# Designing an antibody Fv against MG141.1

The target is MG141.1, an uncharacterized protein from Mycoplasma genitalium.

Target sequence: MQLITRLCLLTRKHFVKRELLRLVKLDNQLEIDLNQNLKGRGYYLSVFGLKLDKKHLKAVVEKHLKVSCNDAKLTAMITALQQLAQDEKK

Its site combines a helical face running from A76 to K89, strand residues including L21, L26, E31 and I32, and loops bearing K17, R18, L34 and N35. Hydrophobic patches thus lie among polar and charged side chains.

The binder is an antibody Fv with this starting sequence: VH: QVQLVQSGAEVKKPGASVKVSCKASGYTFTTYFMNWMRQAPGQGLEWMGWINPLTGRTTYADKFQGRVTFTLDTSISTAYMELSRLRSDDTAVYYCARIVPLRGRTLDYWGQGTLVTVSS VL: DVVMTQSPLSLPVTLGQPASISCRSSQSLVSDDGYSYLHWYLQKPGQSPQLLIYLASNRFSGVPDRFSGSGSGTDFTLKISRVEAEDVGVYYCMQTLQVPPTFGQGTKLEIK

Binder residues are marked heavy or light, and all others belong to the target. Numbering is sequential along each chain rather than following an antibody scheme. Each candidate is made from the parent, the best design so far. All structures and binding effects here are computed, not measured.

## 1. Heavy L54→V

Is this binder improved by heavy L54→V?

Prediction: It appears not; modelled binding worsens greatly. In CDR-H2, the leucine rests against target A76 and M77. Valine is shorter and may fail to reach that helix, although the candidate has no reliable pose to confirm this.

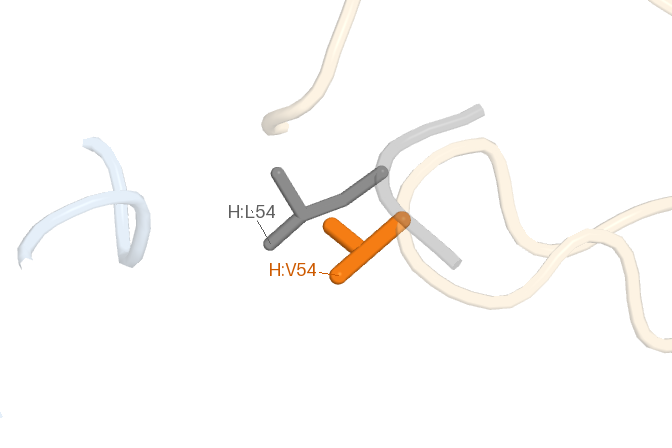
Heavy L54→V with the parent laid onto the candidate's pose, old side chain gray and new orange; target residues, blue in close-ups, are too distant to draw here. Here and below, any dashes link polar atoms that lie close in one sampled model; the text follows the consensus of the predictions, so the two can differ.

## 2. Heavy T31→N

Does the heavy T31→N candidate gain or lose affinity compared with the parent?

Prediction: It loses much of its computed affinity. This CDR-H1 threonine sits against target A80, Q83 and L84. With asparagine the complex is uncertain, perhaps because a polar amide replaces a methyl-bearing side chain on a partly hydrophobic surface.

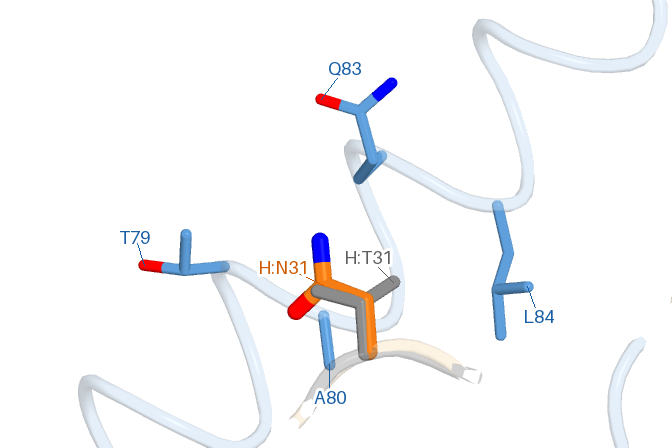
Heavy T31→N, with target T79, A80, Q83 and L84.

## 3. Heavy R57→E and heavy L102→D

Would heavy R57→E with heavy L102→D be a step backward?

Prediction: Yes, predicted binding worsens sharply. In the parent, heavy R57 in CDR-H2 touches target L26 and E31, while heavy L102 in CDR-H3 meets L21 and hydrogen-bonds through its backbone to R18. No dependable pose emerges. Repulsion from E31 or a charge against L21 could be responsible, but the effects cannot be separated.

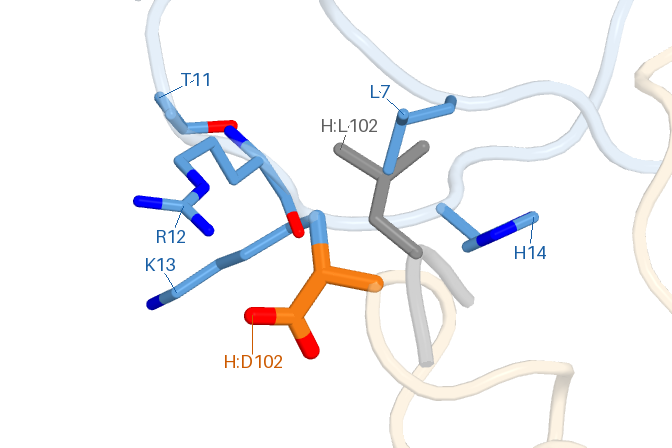
Heavy L102→D, with the parent laid onto the candidate's pose and target L7, T11, R12, K13 and H14 drawn.

## 4. Heavy P101→I

Would one anticipate the heavy P101→I candidate to bind less well than the parent?

Prediction: Yes, far weaker binding is anticipated. The proline spans target L34 and L84, whereas the isoleucine candidate cannot be placed reliably. Both side chains are nonpolar, so the ring's shape or its restraint on CDR-H3 probably matters.

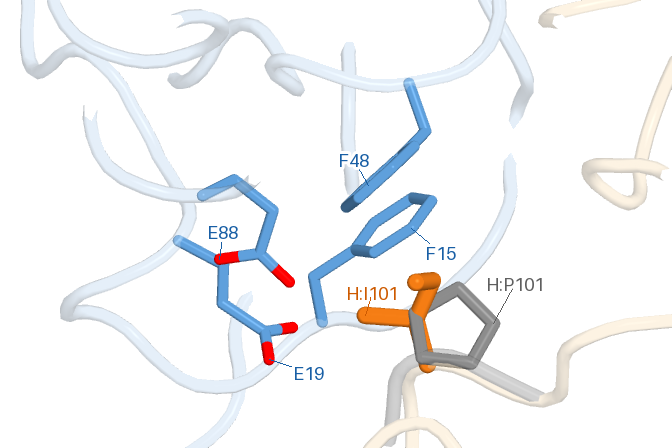
Heavy P101→I, with the parent laid onto the candidate's pose and target F15, E19, F48 and E88 drawn.

## 5. Heavy R105→K

Does heavy R105→K help or hurt?

Prediction: Neither; computed binding is about the same. The CDR-H3 lysine keeps arginine's contact with target L34 and hydrogen bond to N35, but loses the packing against N35. Elsewhere, gains such as a salt bridge from heavy R57 to target D27 may offset lost packing on D87 and K17. The parent stays.

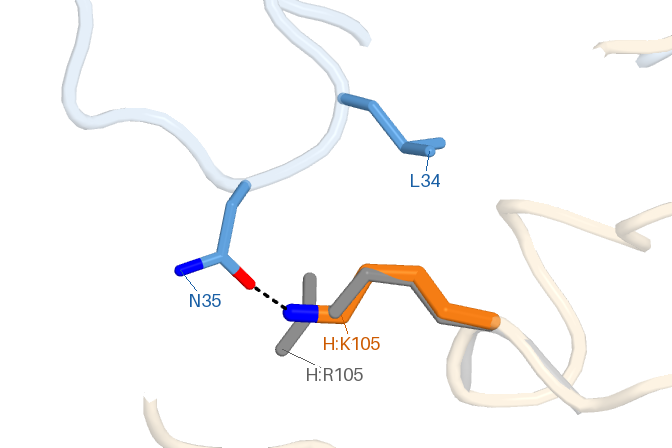
Heavy R105→K, with target L34 and N35.

## 6. Heavy I99→Y

Is this binder improved by heavy I99→Y?

Prediction: It appears not; expected binding falls steeply. This CDR-H3 isoleucine joins heavy F33, W50, P101 and R105 around target L34. Tyrosine may crowd that cluster, though its own contacts remain unresolved.

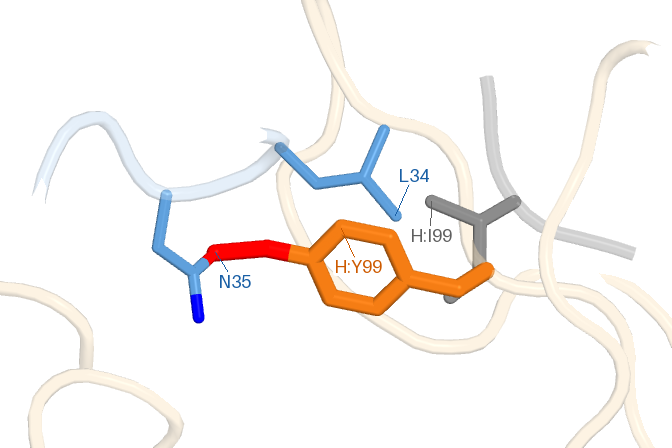
Heavy I99→Y, with target L34 and N35.

## 7. Light V99→I

Does the light V99→I candidate gain or lose affinity relative to the parent?

Prediction: It gains modelled affinity. Valine and isoleucine both lie against target N35 from CDR-L3, so no new partner explains the gain. The extra carbon may simply fill the space better. Light I99 is carried forward.

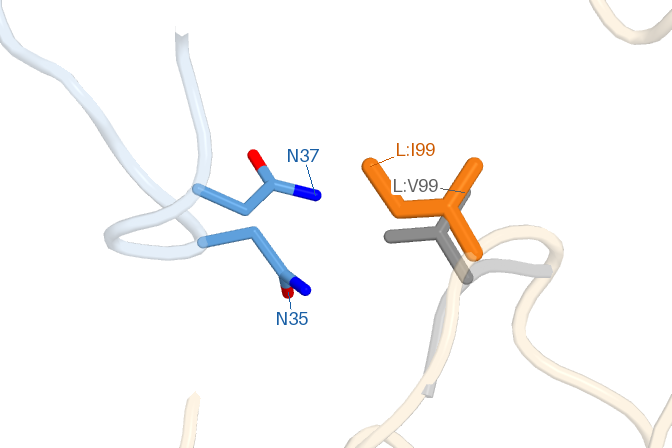
Light V99→I, with target N35 and N37.

## 8. Light Y35→F

Would light Y35→F be a step backward for this binder?

Prediction: Yes, computed binding is far worse. The CDR-L1 tyrosine leans on target R18, and removing just its hydroxyl leaves no trustworthy pose. That group may support the loop or suit the polar surroundings, but the packing contact alone does not explain the loss.

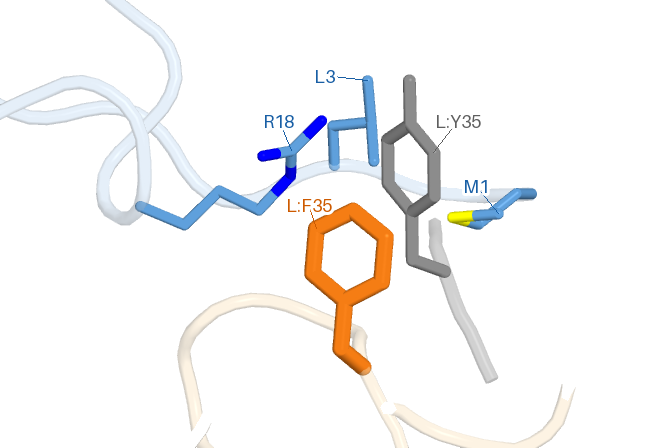
Light Y35→F, with target M1, L3 and R18.

## 9. Heavy T31→N

Would one anticipate weaker binding from heavy T31→N now that the parent carries light I99?

Prediction: Yes, much weaker binding is anticipated. Threonine still touches target A80, Q83 and L84, and asparagine again leaves the docking uncertain. The repeat suggests a local mismatch that the light-chain gain cannot offset.

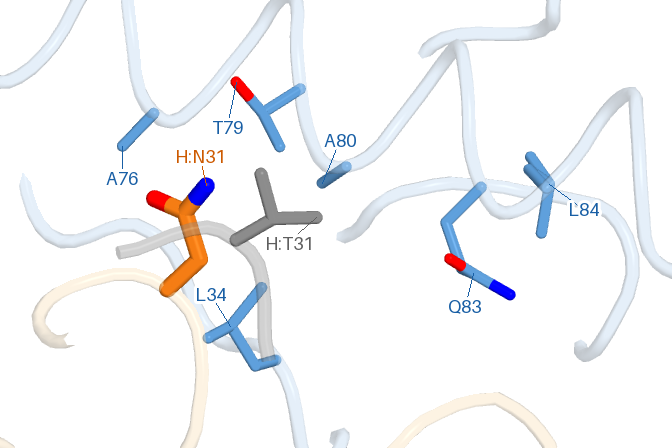
Heavy T31→N, with target L34, A76, T79, A80, Q83 and L84.

## 10. Light Y54→D

Does light Y54→D help or hurt?

Prediction: It hurts modelled binding badly. This framework tyrosine has no consistent target contact, yet with aspartate no convincing complex forms. The effect may be indirect: the ring could support nearby residues such as light L55, which touches target R18.

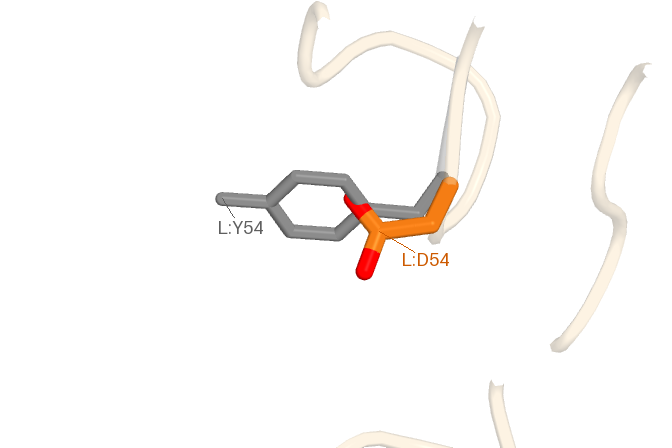
Light Y54→D, with the parent laid onto the candidate's pose and no target residue near enough to draw.

## 11. Heavy V100→L and light S31→D

Is this binder improved by heavy V100→L together with light S31→D?

Prediction: It appears so; predicted binding strengthens. Neither old residue contacts the target steadily, nor does heavy L100 in CDR-H3, but light D31 in CDR-L1 forms a salt bridge with target K17. Light D32 also gains a salt bridge to R6, heavy W50 reaches N35, and heavy P101 reaches L21. Matching a basic patch with an acid is a plausible benefit, although neither substitution is tested alone. Both are carried forward.

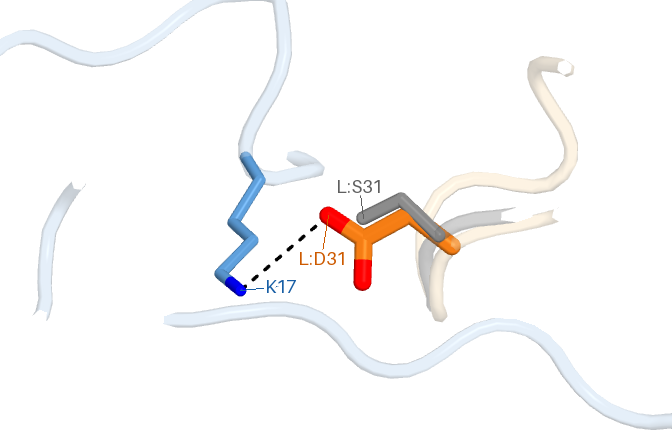
Light S31→D, with target K17.

## 12. Heavy L54→Y and heavy R103→W

Does the candidate with heavy L54→Y and heavy R103→W gain or lose affinity?

Prediction: It suffers a large loss of computed affinity. In the parent, heavy L54 meets target A76 and M77, and heavy R103 in CDR-H3 lies against K90. The candidate has no credible pose. Either aromatic ring may be too bulky, and neither can be singled out.

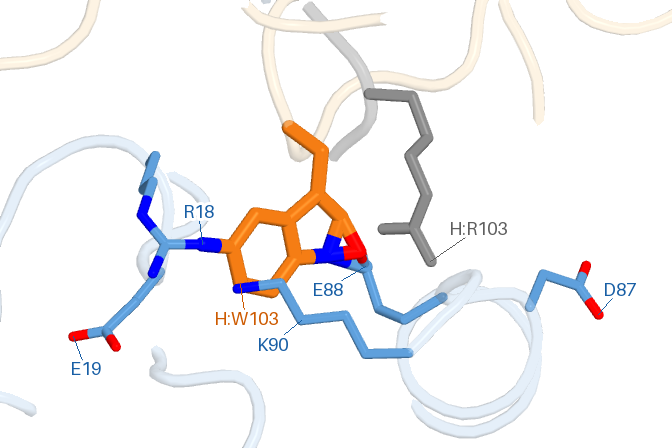
Heavy R103→W, with target R18, E19, D87, E88 and K90.

## 13. Light I99→V

Would light I99→V be a step backward?

Prediction: Yes, modelled binding worsens. Valine still touches target N35, and the backbone of light L97 gains a hydrogen bond to it, but heavy P101 loses contact with L21. This reversal of candidate 7 supports the idea that isoleucine fits more snugly, and light I99 stays.

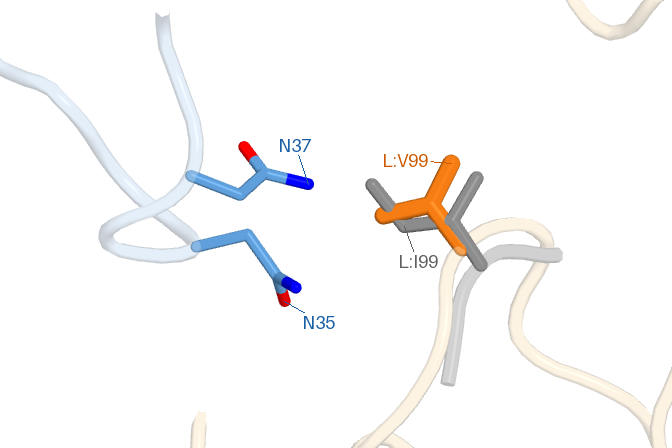
Light I99→V, with target N35 and N37.

## 14. Heavy D108→W

Would one anticipate the heavy D108→W candidate to bind less well than the parent?

Prediction: Yes, far poorer binding is anticipated. The aspartate makes no lasting target contact and the candidate's placement is unclear, so contacts offer no explanation. A large ring replacing a small acid at the base of CDR-H3 might distort the loop.

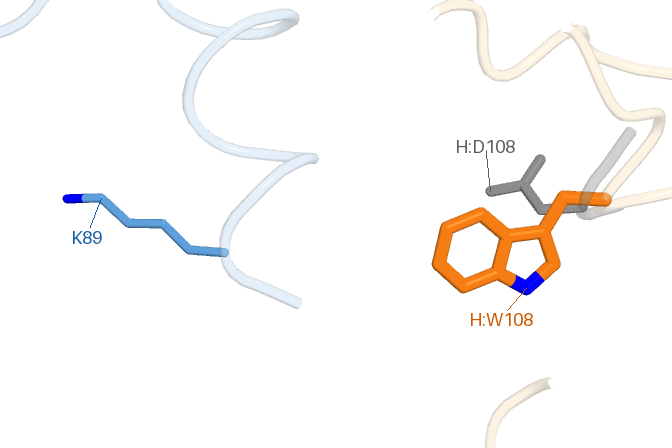
Heavy D108→W, with target K89.

## 15. Heavy R105→K

Does heavy R105→K help or hurt in the current parent?

Prediction: It probably hurts computed binding. Like arginine, lysine touches target L34 and N35 and hydrogen-bonds to N35. However, heavy W50 loses its N35 contact, heavy R103 shifts from K90 to E88 and K89, and heavy R57 gains a salt bridge to E31. The heavy W50 contact arose only after the neutral candidate 5, which might explain the difference. Arginine stays.

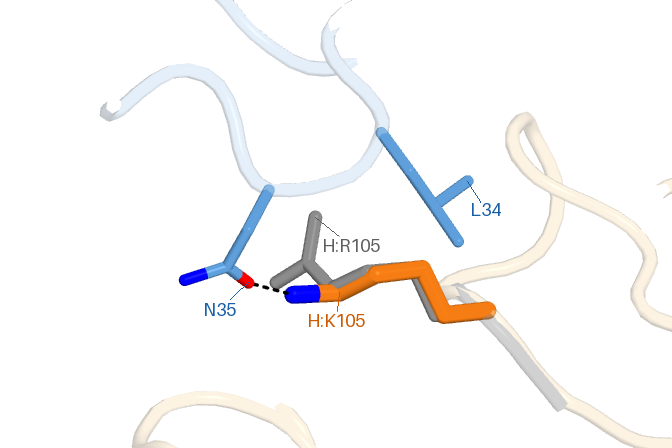
Heavy R105→K, with target L34 and N35.

## 16. Heavy R105→L and light D33→E

Is this binder improved by heavy R105→L with light D33→E?

Prediction: It appears not; predicted binding is much worse. Heavy L105 preserves packing against target L34 and N35 but loses the hydrogen bond to N35. In CDR-L1, light D33 touches V16 and K17 and hydrogen-bonds to the R18 backbone, whereas light E33 touches I4 and K17 and bonds to the K17 backbone.

Elsewhere, the heavy chain gains packing on target E31 and E88 while losing contacts with A80, N35 and L21. Either the missing hydrogen bond or the longer acid could be unsettling the interface.

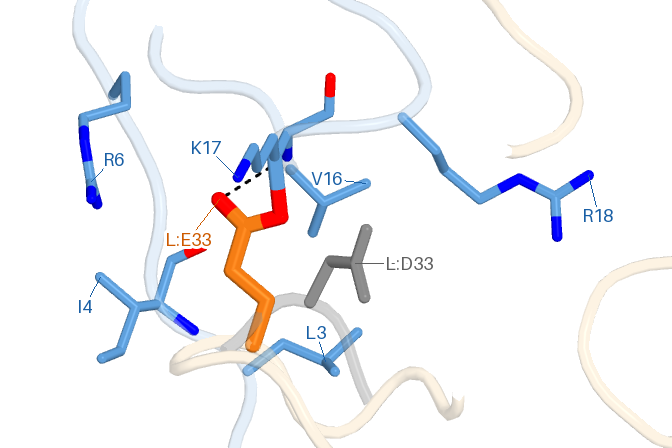
Light D33→E, with target L3, I4, R6, V16, K17 and R18.

## 17. Heavy T31→H

Does the heavy T31→H candidate gain or lose affinity compared with the parent?

Prediction: It loses modelled affinity by a wide margin. Threonine's fit against target A80, Q83 and L84 gives way to an ill-defined complex. Since histidine and asparagine fare alike, this spot seems to prefer a compact, beta-branched side chain.

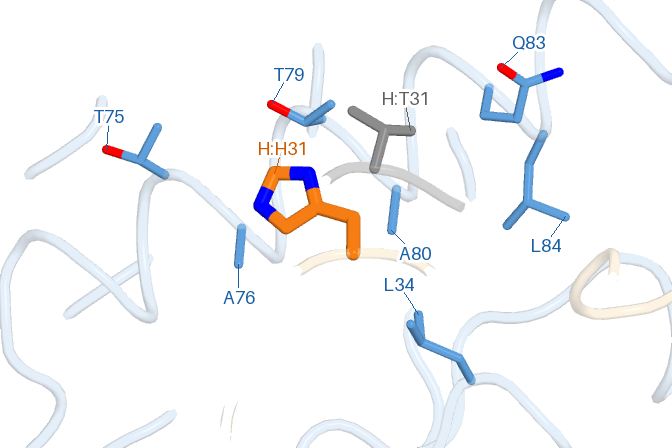
Heavy T31→H, with target L34, T75, A76, T79, A80, Q83 and L84.

## 18. Heavy R57→Y

Would heavy R57→Y be a step backward for this binder?

Prediction: No, it is a step forward in expected binding. Tyrosine keeps arginine's contacts with target L26 and E31 and adds L38. An aromatic ring plausibly suits these leucines better than a charged side chain does. Heavy Y57 is carried forward.

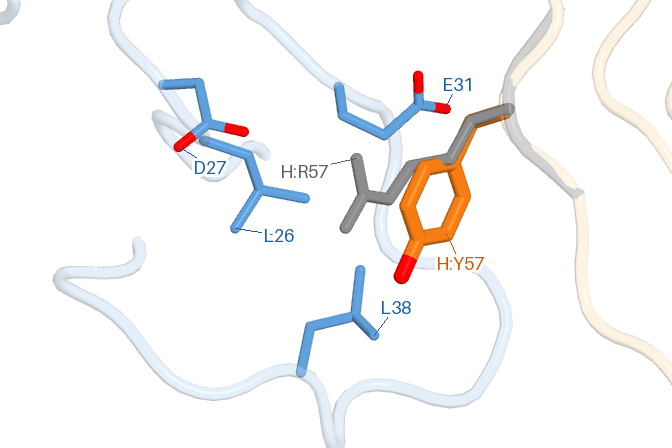
Heavy R57→Y, with target L26, D27, E31 and L38.

## 19. Heavy L100→K

Would one anticipate the heavy L100→K candidate to bind less well than the parent?

Prediction: No, comparable binding is anticipated. Leucine has no steady target partner, whereas lysine forms a salt bridge with target D87, as heavy R98 now does. But heavy D108 comes close to that same acid, and heavy T31 trades packing on A80 and Q83 for a hydrogen bond to Q83. These changes may cancel, and heavy L100 stays.

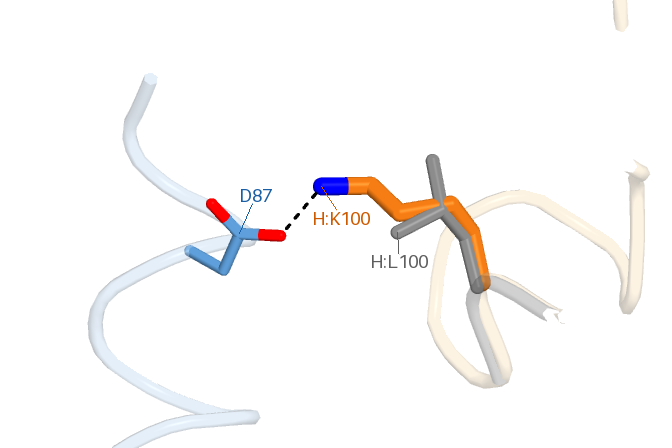
Heavy L100→K, with target D87.

## The resulting design

The best design is candidate 18, which carries heavy R57→Y, heavy V100→L, light S31→D and light V99→I. It is predicted to bind far better than the starting Fv, with a confidently modelled interface.

Its sequence: VH: QVQLVQSGAEVKKPGASVKVSCKASGYTFTTYFMNWMRQAPGQGLEWMGWINPLTGYTTYADKFQGRVTFTLDTSISTAYMELSRLRSDDTAVYYCARILPLRGRTLDYWGQGTLVTVSS VL: DVVMTQSPLSLPVTLGQPASISCRSSQSLVDDDGYSYLHWYLQKPGQSPQLLIYLASNRFSGVPDRFSGSGSGTDFTLKISRVEAEDVGVYYCMQTLQIPPTFGQGTKLEIK

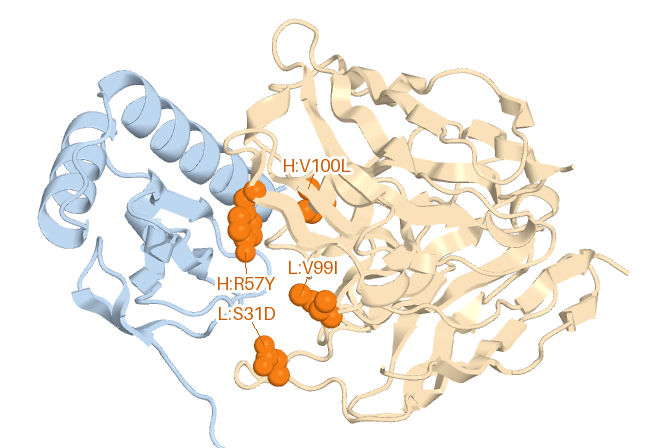
The whole final complex, with the target pale blue, the binder pale orange and side chains that differ from the start as orange spheres.

## What this target wants from a binder

The predictions favor a close-fitting hydrophobic cluster around target L34, built from heavy F33, W50, I99 and P101. Beside it, target N35 is best served by a hydrogen-bonding arginine at heavy 105 and by isoleucine over valine at light 99.

Along the target helix, they favor compact heavy T31 and aliphatic heavy L54, with heavy Y32 hydrogen-bonding to D87. Aromatic heavy Y57 covers L26 and L38, polar heavy N52 and T55 bond to E31, and nonpolar heavy L102 meets L21. The basic patch of target R6, K17 and R18 is matched by aspartates at light 31 to 33, together with light Y35 and L55.

The predictions argue against larger polar residues at heavy 31, valine at heavy 54, a bulky ring at heavy 99, and giving up the proline at heavy 101 or the hydroxyl at light 35. They also favor keeping light Y54 and heavy D108, although neither contacts the target steadily. An added salt bridge is no guarantee of a predicted gain, especially where like charges approach or packing is lost.